Target, a haloacid dehalogenase-like hydrolase from Persicobacter: MDSTTLVIFDLDNILPPSKYMQHFIPFAFGHKPSWSQDLFFLWKKKLYDFRLISENAYQRSLIKKYFKGINLFVLEEQCKRFFLKKSNLLFPENIRNKIKFHQLLDHQIIFISSLPKNLLYFWCREQSGLILANELEEKNELLTGNLKYNSLDDTLQMHWIKQKITPEYYSEVIVYSDKKENSKEWITYRRP

Starting design, an 87-residue minibinder: MEEEAIRRLVEIILNPNKEEAAEQFRELVRELLKEYSIDEIIELLDEAFDHVYEEGLLSGDQLRTKQILFFKELKEIIKEREKEKKQ

Co-folded model of the target and the binder:
Amino acid sequence: MDSTTLVIFDLDNILPPSKYMQHFIPFAFGHKPSWSQDLFFLWKKKLYDFRLISENAYQRSLIKKYFKGINLFVLEEQCKRFFLKKSNLLFPENIRNKIKFHQLLDHQIIFISSLPKNLLYFWCREQSGLILANELEEKNELLTGNLKYNSLDDTLQMHWIKQKITPEYYSEVIVYSDKKENSKEWITYRRP
Amino acid sequence: MEEEAIRRLVEIILNPNKEEAAEQFRELVRELLKEYSIDEIIELLDEAFDHVYEEGLLSGDQLRTKQILFFKELKEIIKEREKEKKQ
Repeated sequence: MDSTTLVIFDLDNILPPSKYMQHFIPFAFGHKPSWSQDLFFLWKKKLYDFRLISENAYQRSLIKKYFKGINLFVLEEQCKRFFLKKSNLLFPENIRNKIKFHQLLDHQIIFISSLPKNLLYFWCREQSGLILANELEEKNELLTGNLKYNSLDDTLQMHWIKQKITPEYYSEVIVYSDKKENSKEWITYRRP
Repeated sequence: MEEEAIRRLVEIILNPNKEEAAEQFRELVRELLKEYSIDEIIELLDEAFDHVYEEGLLSGDQLRTKQILFFKELKEIIKEREKEKKQ
């Protein structure tokens, strides 16, 4: 209460959602290759690497192709396996060290991502952090292949952070992000 | 409207003449850009490729060849569009 520090990690700027998905898809689905899935994965990766499609379109196309019709609990099992074997290695060492530093100081940690929260939940919980992220649409325990929030305005923009977090409860708010717009109206940087 | 675009893309994918298919693709993409974003056009193309694959109309190697051909054409179209915007 008196000396409460909130630390926010904008994961999209640390590890782009598309790069996370590029590792997750083969891990979760690569043991049963089909020509359609292999051709699709290579094609979309090429388009993305050459900036011919947007980050949002790329992410949505992968979710639509690979997640549609998958049982929610089966996906969550793959997310847990991915956490145990791979996900921590995807985050840069300097970021992991910054997380450890803030943990040692008992700061409250929140992670923000445009990824579906299922993909990051176990990793974030291991860091003792809360996650604010997109969600997978499901019907009768089957994933539809759609994200719940379609607009960037409905996801993890600074305005959305402001609506979910009450910064007046904290003596200090630190944000790890390379986004500059509106970051200084309610966020304090301590240095370069 | 989207179904007609997908049908035309399927016909272009199936065209064995590579030079003709490339020109038809360029013309169709330029037409579609009047109503659709690049992202939306690529989604339509995704559906066309899926249809050709599901119907077994081309081998995986033939489909990959068309992907490479159309990738090249998309790069040229985007380059042209950026050049026009700066003028």

The site was mostly helical. The target offered a hydrophobic surface of W35, L39, F40, W43, L47 and F50, extending into a loop at L52 and I53, along with the basic residues K44, K46, R60, K64 and K65. The binder met it with helices 3 and 4. All structures and binding effects described here were computed, not measured.

Each round altered the incumbent, the best design up to that point.

## Round 1: D46→S + D50→S

D46→S + D50→S was predicted to impair binding severely. Binder D46 had formed a salt bridge with target K44, hydrogen-bonded to W43 and rested against F40, while binder D50 had paired with target K65. The variant could not be placed reliably. Lost charge pairing was a plausible cause, though neither change was tested alone. The starting design stayed.

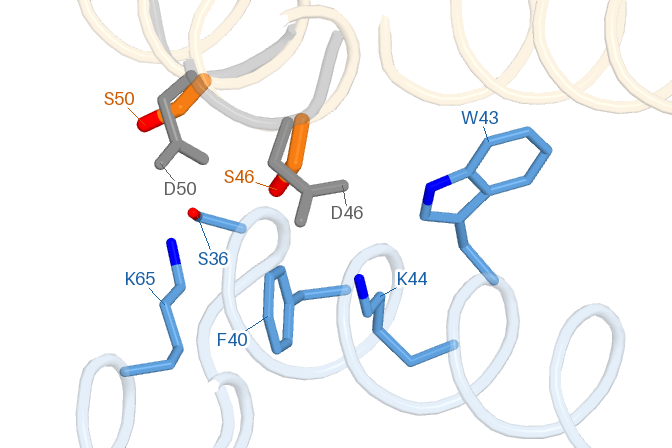
D46→S + D50→S laid onto the earlier pose, with old side chains gray, new ones orange, and target S36, F40, W43, K44 and K65 blue. Only one of the repeated predictions is pictured each time, with dashes for its possible hydrogen bonds; the description keeps to bonds found in a majority of the models.

## Round 2: D46→P

D46→P scored far below the incumbent and was dropped. No dependable binding pose emerged. Proline could not pair with target K44 and, lacking a backbone NH, may also have distorted helix 3.

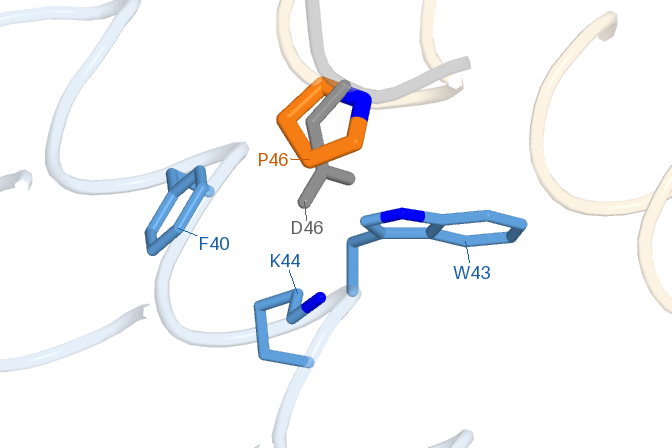
D46→P laid onto the earlier pose, beside target F40, W43 and K44.

## Round 3: Y53→E

With Y53→E, predicted affinity rose, and the variant became the incumbent. The tyrosine had lain against target W35 and S36; glutamate hydrogen-bonded to S36 and formed a salt bridge with K65. Binder L63 shifted from target L39 to W35, and binder Q67 lost its hydrogen bond to the L39 backbone. The gain could have come from the new polar contacts or from removing a bulky ring.

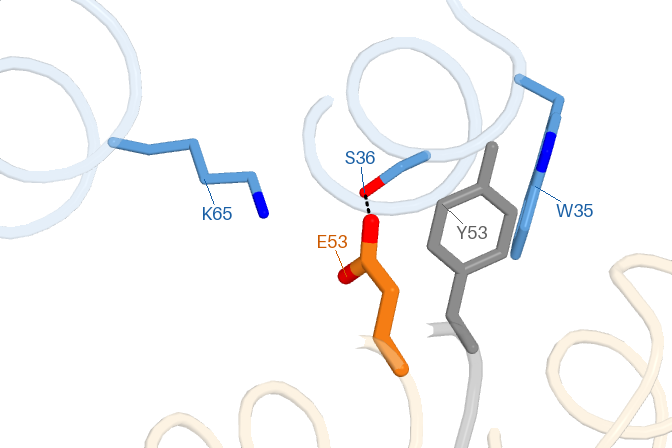
Y53→E with target W35, S36 and K65.

## Round 4: Q67→R

Q67→R was predicted to improve binding and was carried forward. From helix 4, glutamine had touched target W43, whereas arginine reached both W43 and L39. Its longer chain probably covered this hydrophobic patch better. Binder E53 meanwhile stopped packing against target S36.

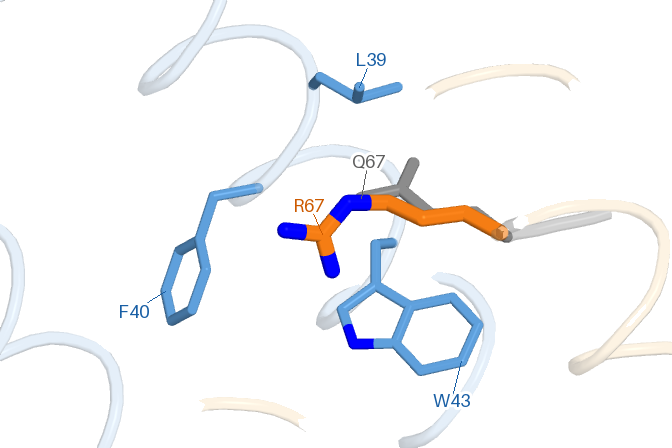
Q67→R near target L39, F40 and W43.

## Round 5: L63→I + R67→Y

L63→I + R67→Y scored above the incumbent and replaced it. Binder I63 kept leucine's contact with target W35 and added L39. Binder Y67 lay against target L39 and W43, as arginine had, and binder D46 picked up contact with target F40. An uncharged ring may have suited this patch, but the benefit could not be assigned to either change.

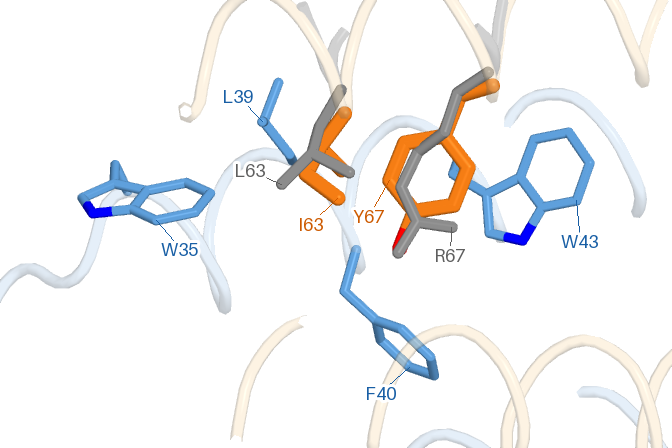
L63→I + R67→Y with target W35, L39, F40 and W43.

## Round 6: I42→V

I42→V left predicted affinity about level and was not kept. On helix 3, isoleucine had touched target L47 and I53; the shorter valine reached only I53. Binder E47 gained a salt bridge with target K64, and binder K75 met target L52, possibly offsetting the loss.

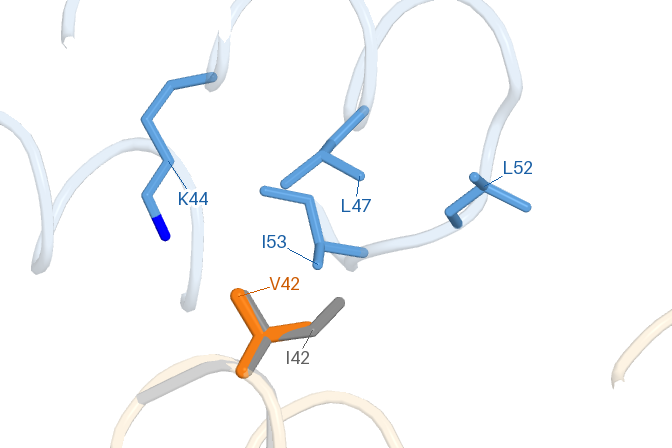
I42→V among target K44, L47, L52 and I53.

## Round 7: F70→A

F70→A was expected neither to help nor to hurt, so the incumbent stood. The helix 4 phenylalanine had only grazed target W43, and alanine settled against it, while binder D46 regained its hydrogen bond to that tryptophan. The ring at position 70 appeared dispensable.

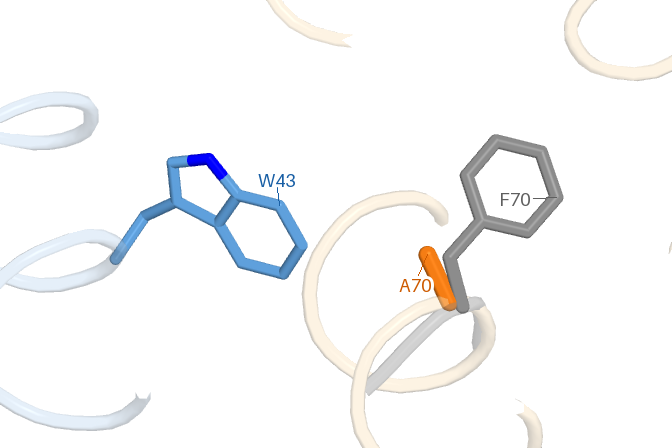
F70→A beside target W43.

## Round 8: D39→W + F71→V

Predicted affinity fell steeply with D39→W + F71→V, which was discarded. Binder D39 had hydrogen-bonded to the side chain and backbone of target S54 and touched A57. Binder F71 had nestled among target W43, K46, L47, F50 and L52. The variant's placement was uncertain. Tryptophan could not accept hydrogen bonds as aspartate did, and valine was probably too small for the ring's space; either might have explained the fall.

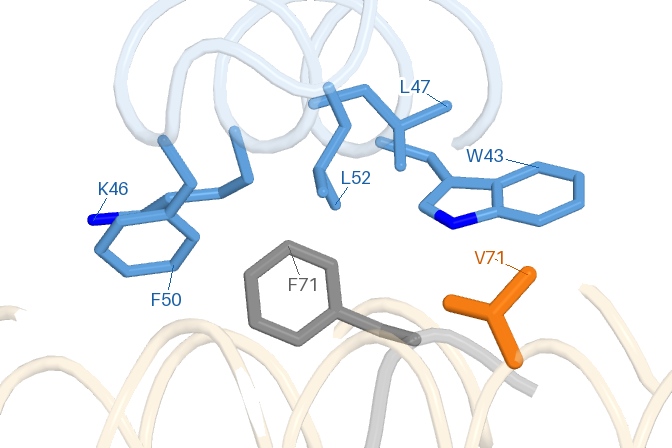
F71→V among target W43, K46, L47, F50 and L52.

## Round 9: F70→V + K75→R

F70→V + K75→R scored about even with the incumbent and was set aside. Binder V70 sat against target W43, which phenylalanine had merely brushed. Further along helix 4, R75 kept lysine's contact with target F50 and added L52. Binder E47 again paired with target K64. The extra contacts brought no evident net benefit.

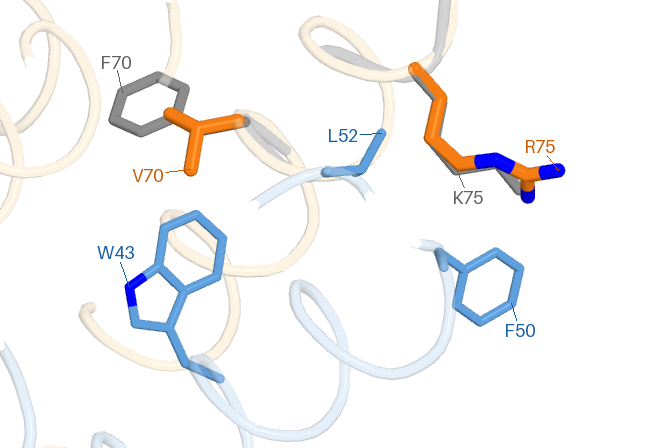
F70→V + K75→R with target W43, F50 and L52.

## Round 10: L45→F + R64→T

L45→F + R64→T was predicted to diminish binding and was rejected. Binder position 45 still touched target W43, position 64 still touched target L39, and binder E47 gained the bridge to target K64. The contacts did not explain the decline or show which change caused it.

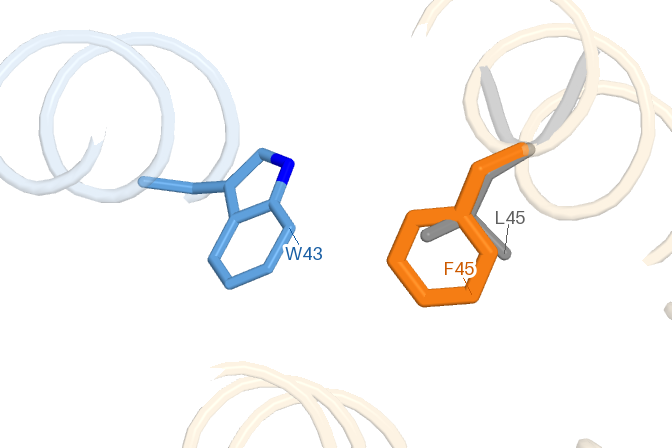
L45→F next to target W43.

## Round 11: E40→D + D46→L

E40→D + D46→L was expected to hurt badly, and the incumbent remained. No trustworthy pose was found. Binder E40 had only skimmed target L152, whereas binder D46 had paired with target K44 and touched F40. Given rounds 1 and 2, losing D46 was the likelier cause, although the leucine was not tested separately.

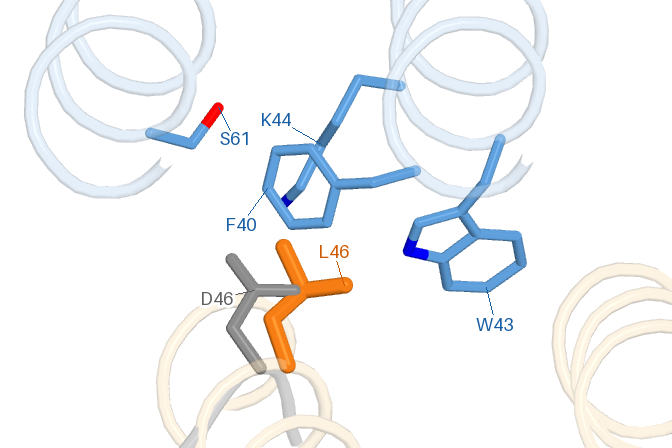
D46→L laid onto the earlier pose, with target F40, W43, K44 and S61.

## Round 12: I38→F

I38→F made little difference to predicted binding and was not adopted. Both side chains hardly reached target L52, suggesting a peripheral position on helix 3. Binder E43 gained contact with target L152, while binder I42 lost target L47.

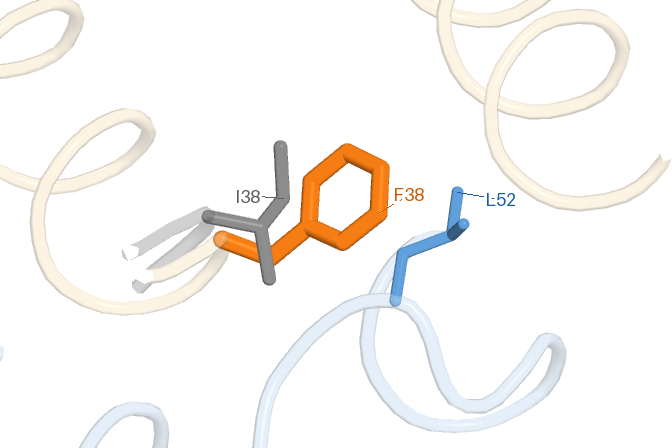
I38→F near target L52.

## Round 13: I42→M + R64→I

Predicted affinity held roughly steady with I42→M + R64→I, leaving the incumbent in place. Binder M42 preserved the contacts with target L47 and I53, and binder I64 that with target L39. Binder L45 slipped off target W43, and binder K75 off target F50. Arginine's charge at position 64 seemed unnecessary in this combination.

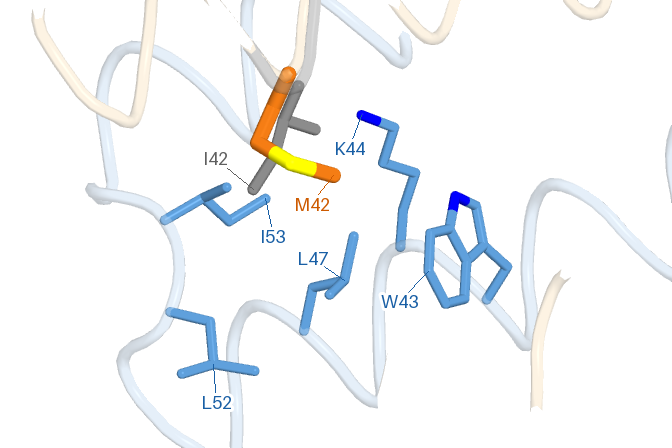
I42→M among target W43, K44, L47, L52 and I53.

## Round 14: L45→E

L45→E scored far below the incumbent and was dropped. The helix 3 leucine had leaned on target W43, but glutamate made no lasting target contact. Binder I42 also lost target L47. New contacts from binder E47, E53 and I68, to target K64, S36 and W43 respectively, did not compensate. Since round 13 had lost L45's contact harmlessly, the cost probably lay in putting a charge in hydrophobic surroundings.

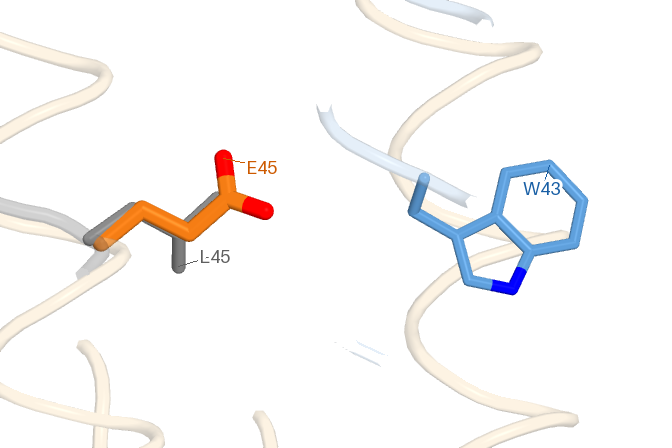
L45→E beside target W43.

## Round 15: E53→I

E53→I was predicted to leave binding much the same and was not kept. Isoleucine traded the hydrogen bond to target S36 and the salt bridge to K65 for packing against W35 and S36. Binder E43 also lost its salt bridge with target R60. These polar contacts appeared replaceable.

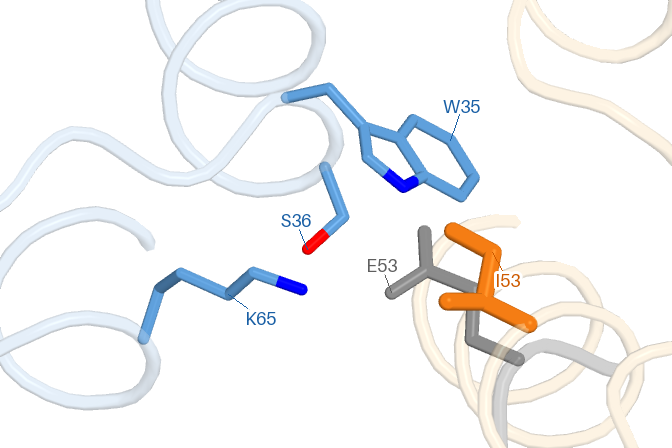
E53→I with target W35, S36 and K65.

## Round 16: I63→F

I63→F scored on a par with the incumbent, which stayed. Isoleucine had spanned target W35 and L39, while phenylalanine touched only W35. The position seemed to tolerate different hydrophobic shapes.

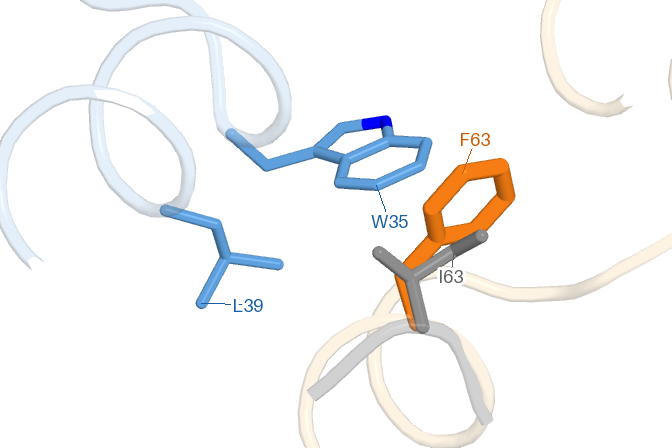
I63→F beside target W35 and L39.

## Round 17: E53→K

With E53→K, predicted affinity scarcely moved, and the incumbent was retained. Lysine gave up the bonds to target S36 and K65 and only brushed F40. Binder D46 gained a hydrogen bond to target W43, binder K75 reached target L52, and binder I63 lost target W35. Tolerance of a reversed charge suggested that round 3 owed more to removing tyrosine than to adding an acid, though positions 63 and 67 had changed since.

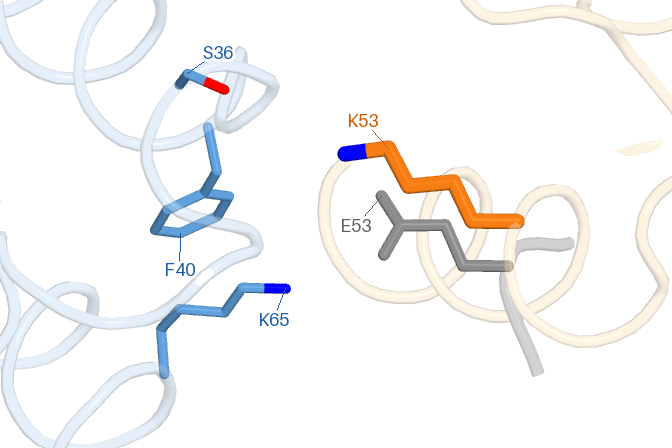
E53→K with target S36, F40 and K65.

## The final design

The best design came from round 5. It carried Y53→E + L63→I + Q67→Y and scored far above the start, with a confidently predicted interface.

Final sequence: MEEEAIRRLVEIILNPNKEEAAEQFRELVRELLKEYSIDEIIELLDEAFDHVEEEGLLSGDQIRTKYILFFKELKEIIKEREKEKKQ

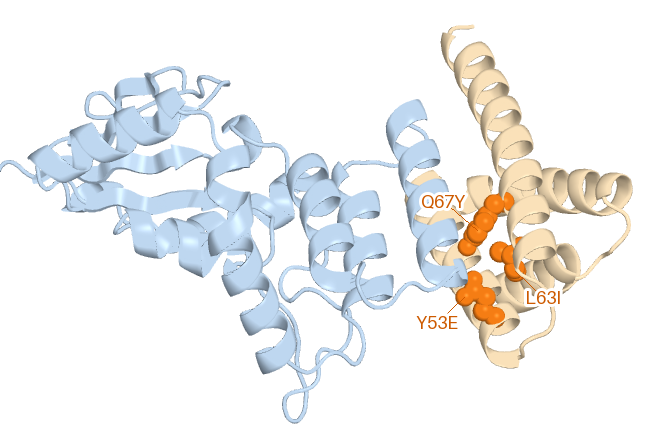
The final complex, with the target pale blue, the binder pale orange, and side chains differing from the start as orange spheres.

## What the target wants

On binder helix 3, the predictions favored keeping aspartates: D46 at target K44, D50 at target K65 and D39 at target S54. Every variant that replaced one scored far lower. The case was strongest for D46, since D39 and D50 were only changed alongside other residues. Hydrophobic side chains were favored at binder position 45, leucine against target W43, and at 42, where isoleucine, valine and methionine all served near target I53.

On helix 4, the predictions favored hydrophobic coverage: binder I63 against target W35 and L39, Y67 against target L39 and W43, and F71 in the target's cluster around L47, F50 and L52. Binder positions 38, 70 and 75 tolerated the substitutions tried, and 53 accepted glutamate, isoleucine or lysine.

The predictions argued against returning to tyrosine at 53, replacing D46, or placing an acid at 45. They also disfavored D39→W + F71→V and, less strongly, L45→F + R64→T, each judged only as a pair.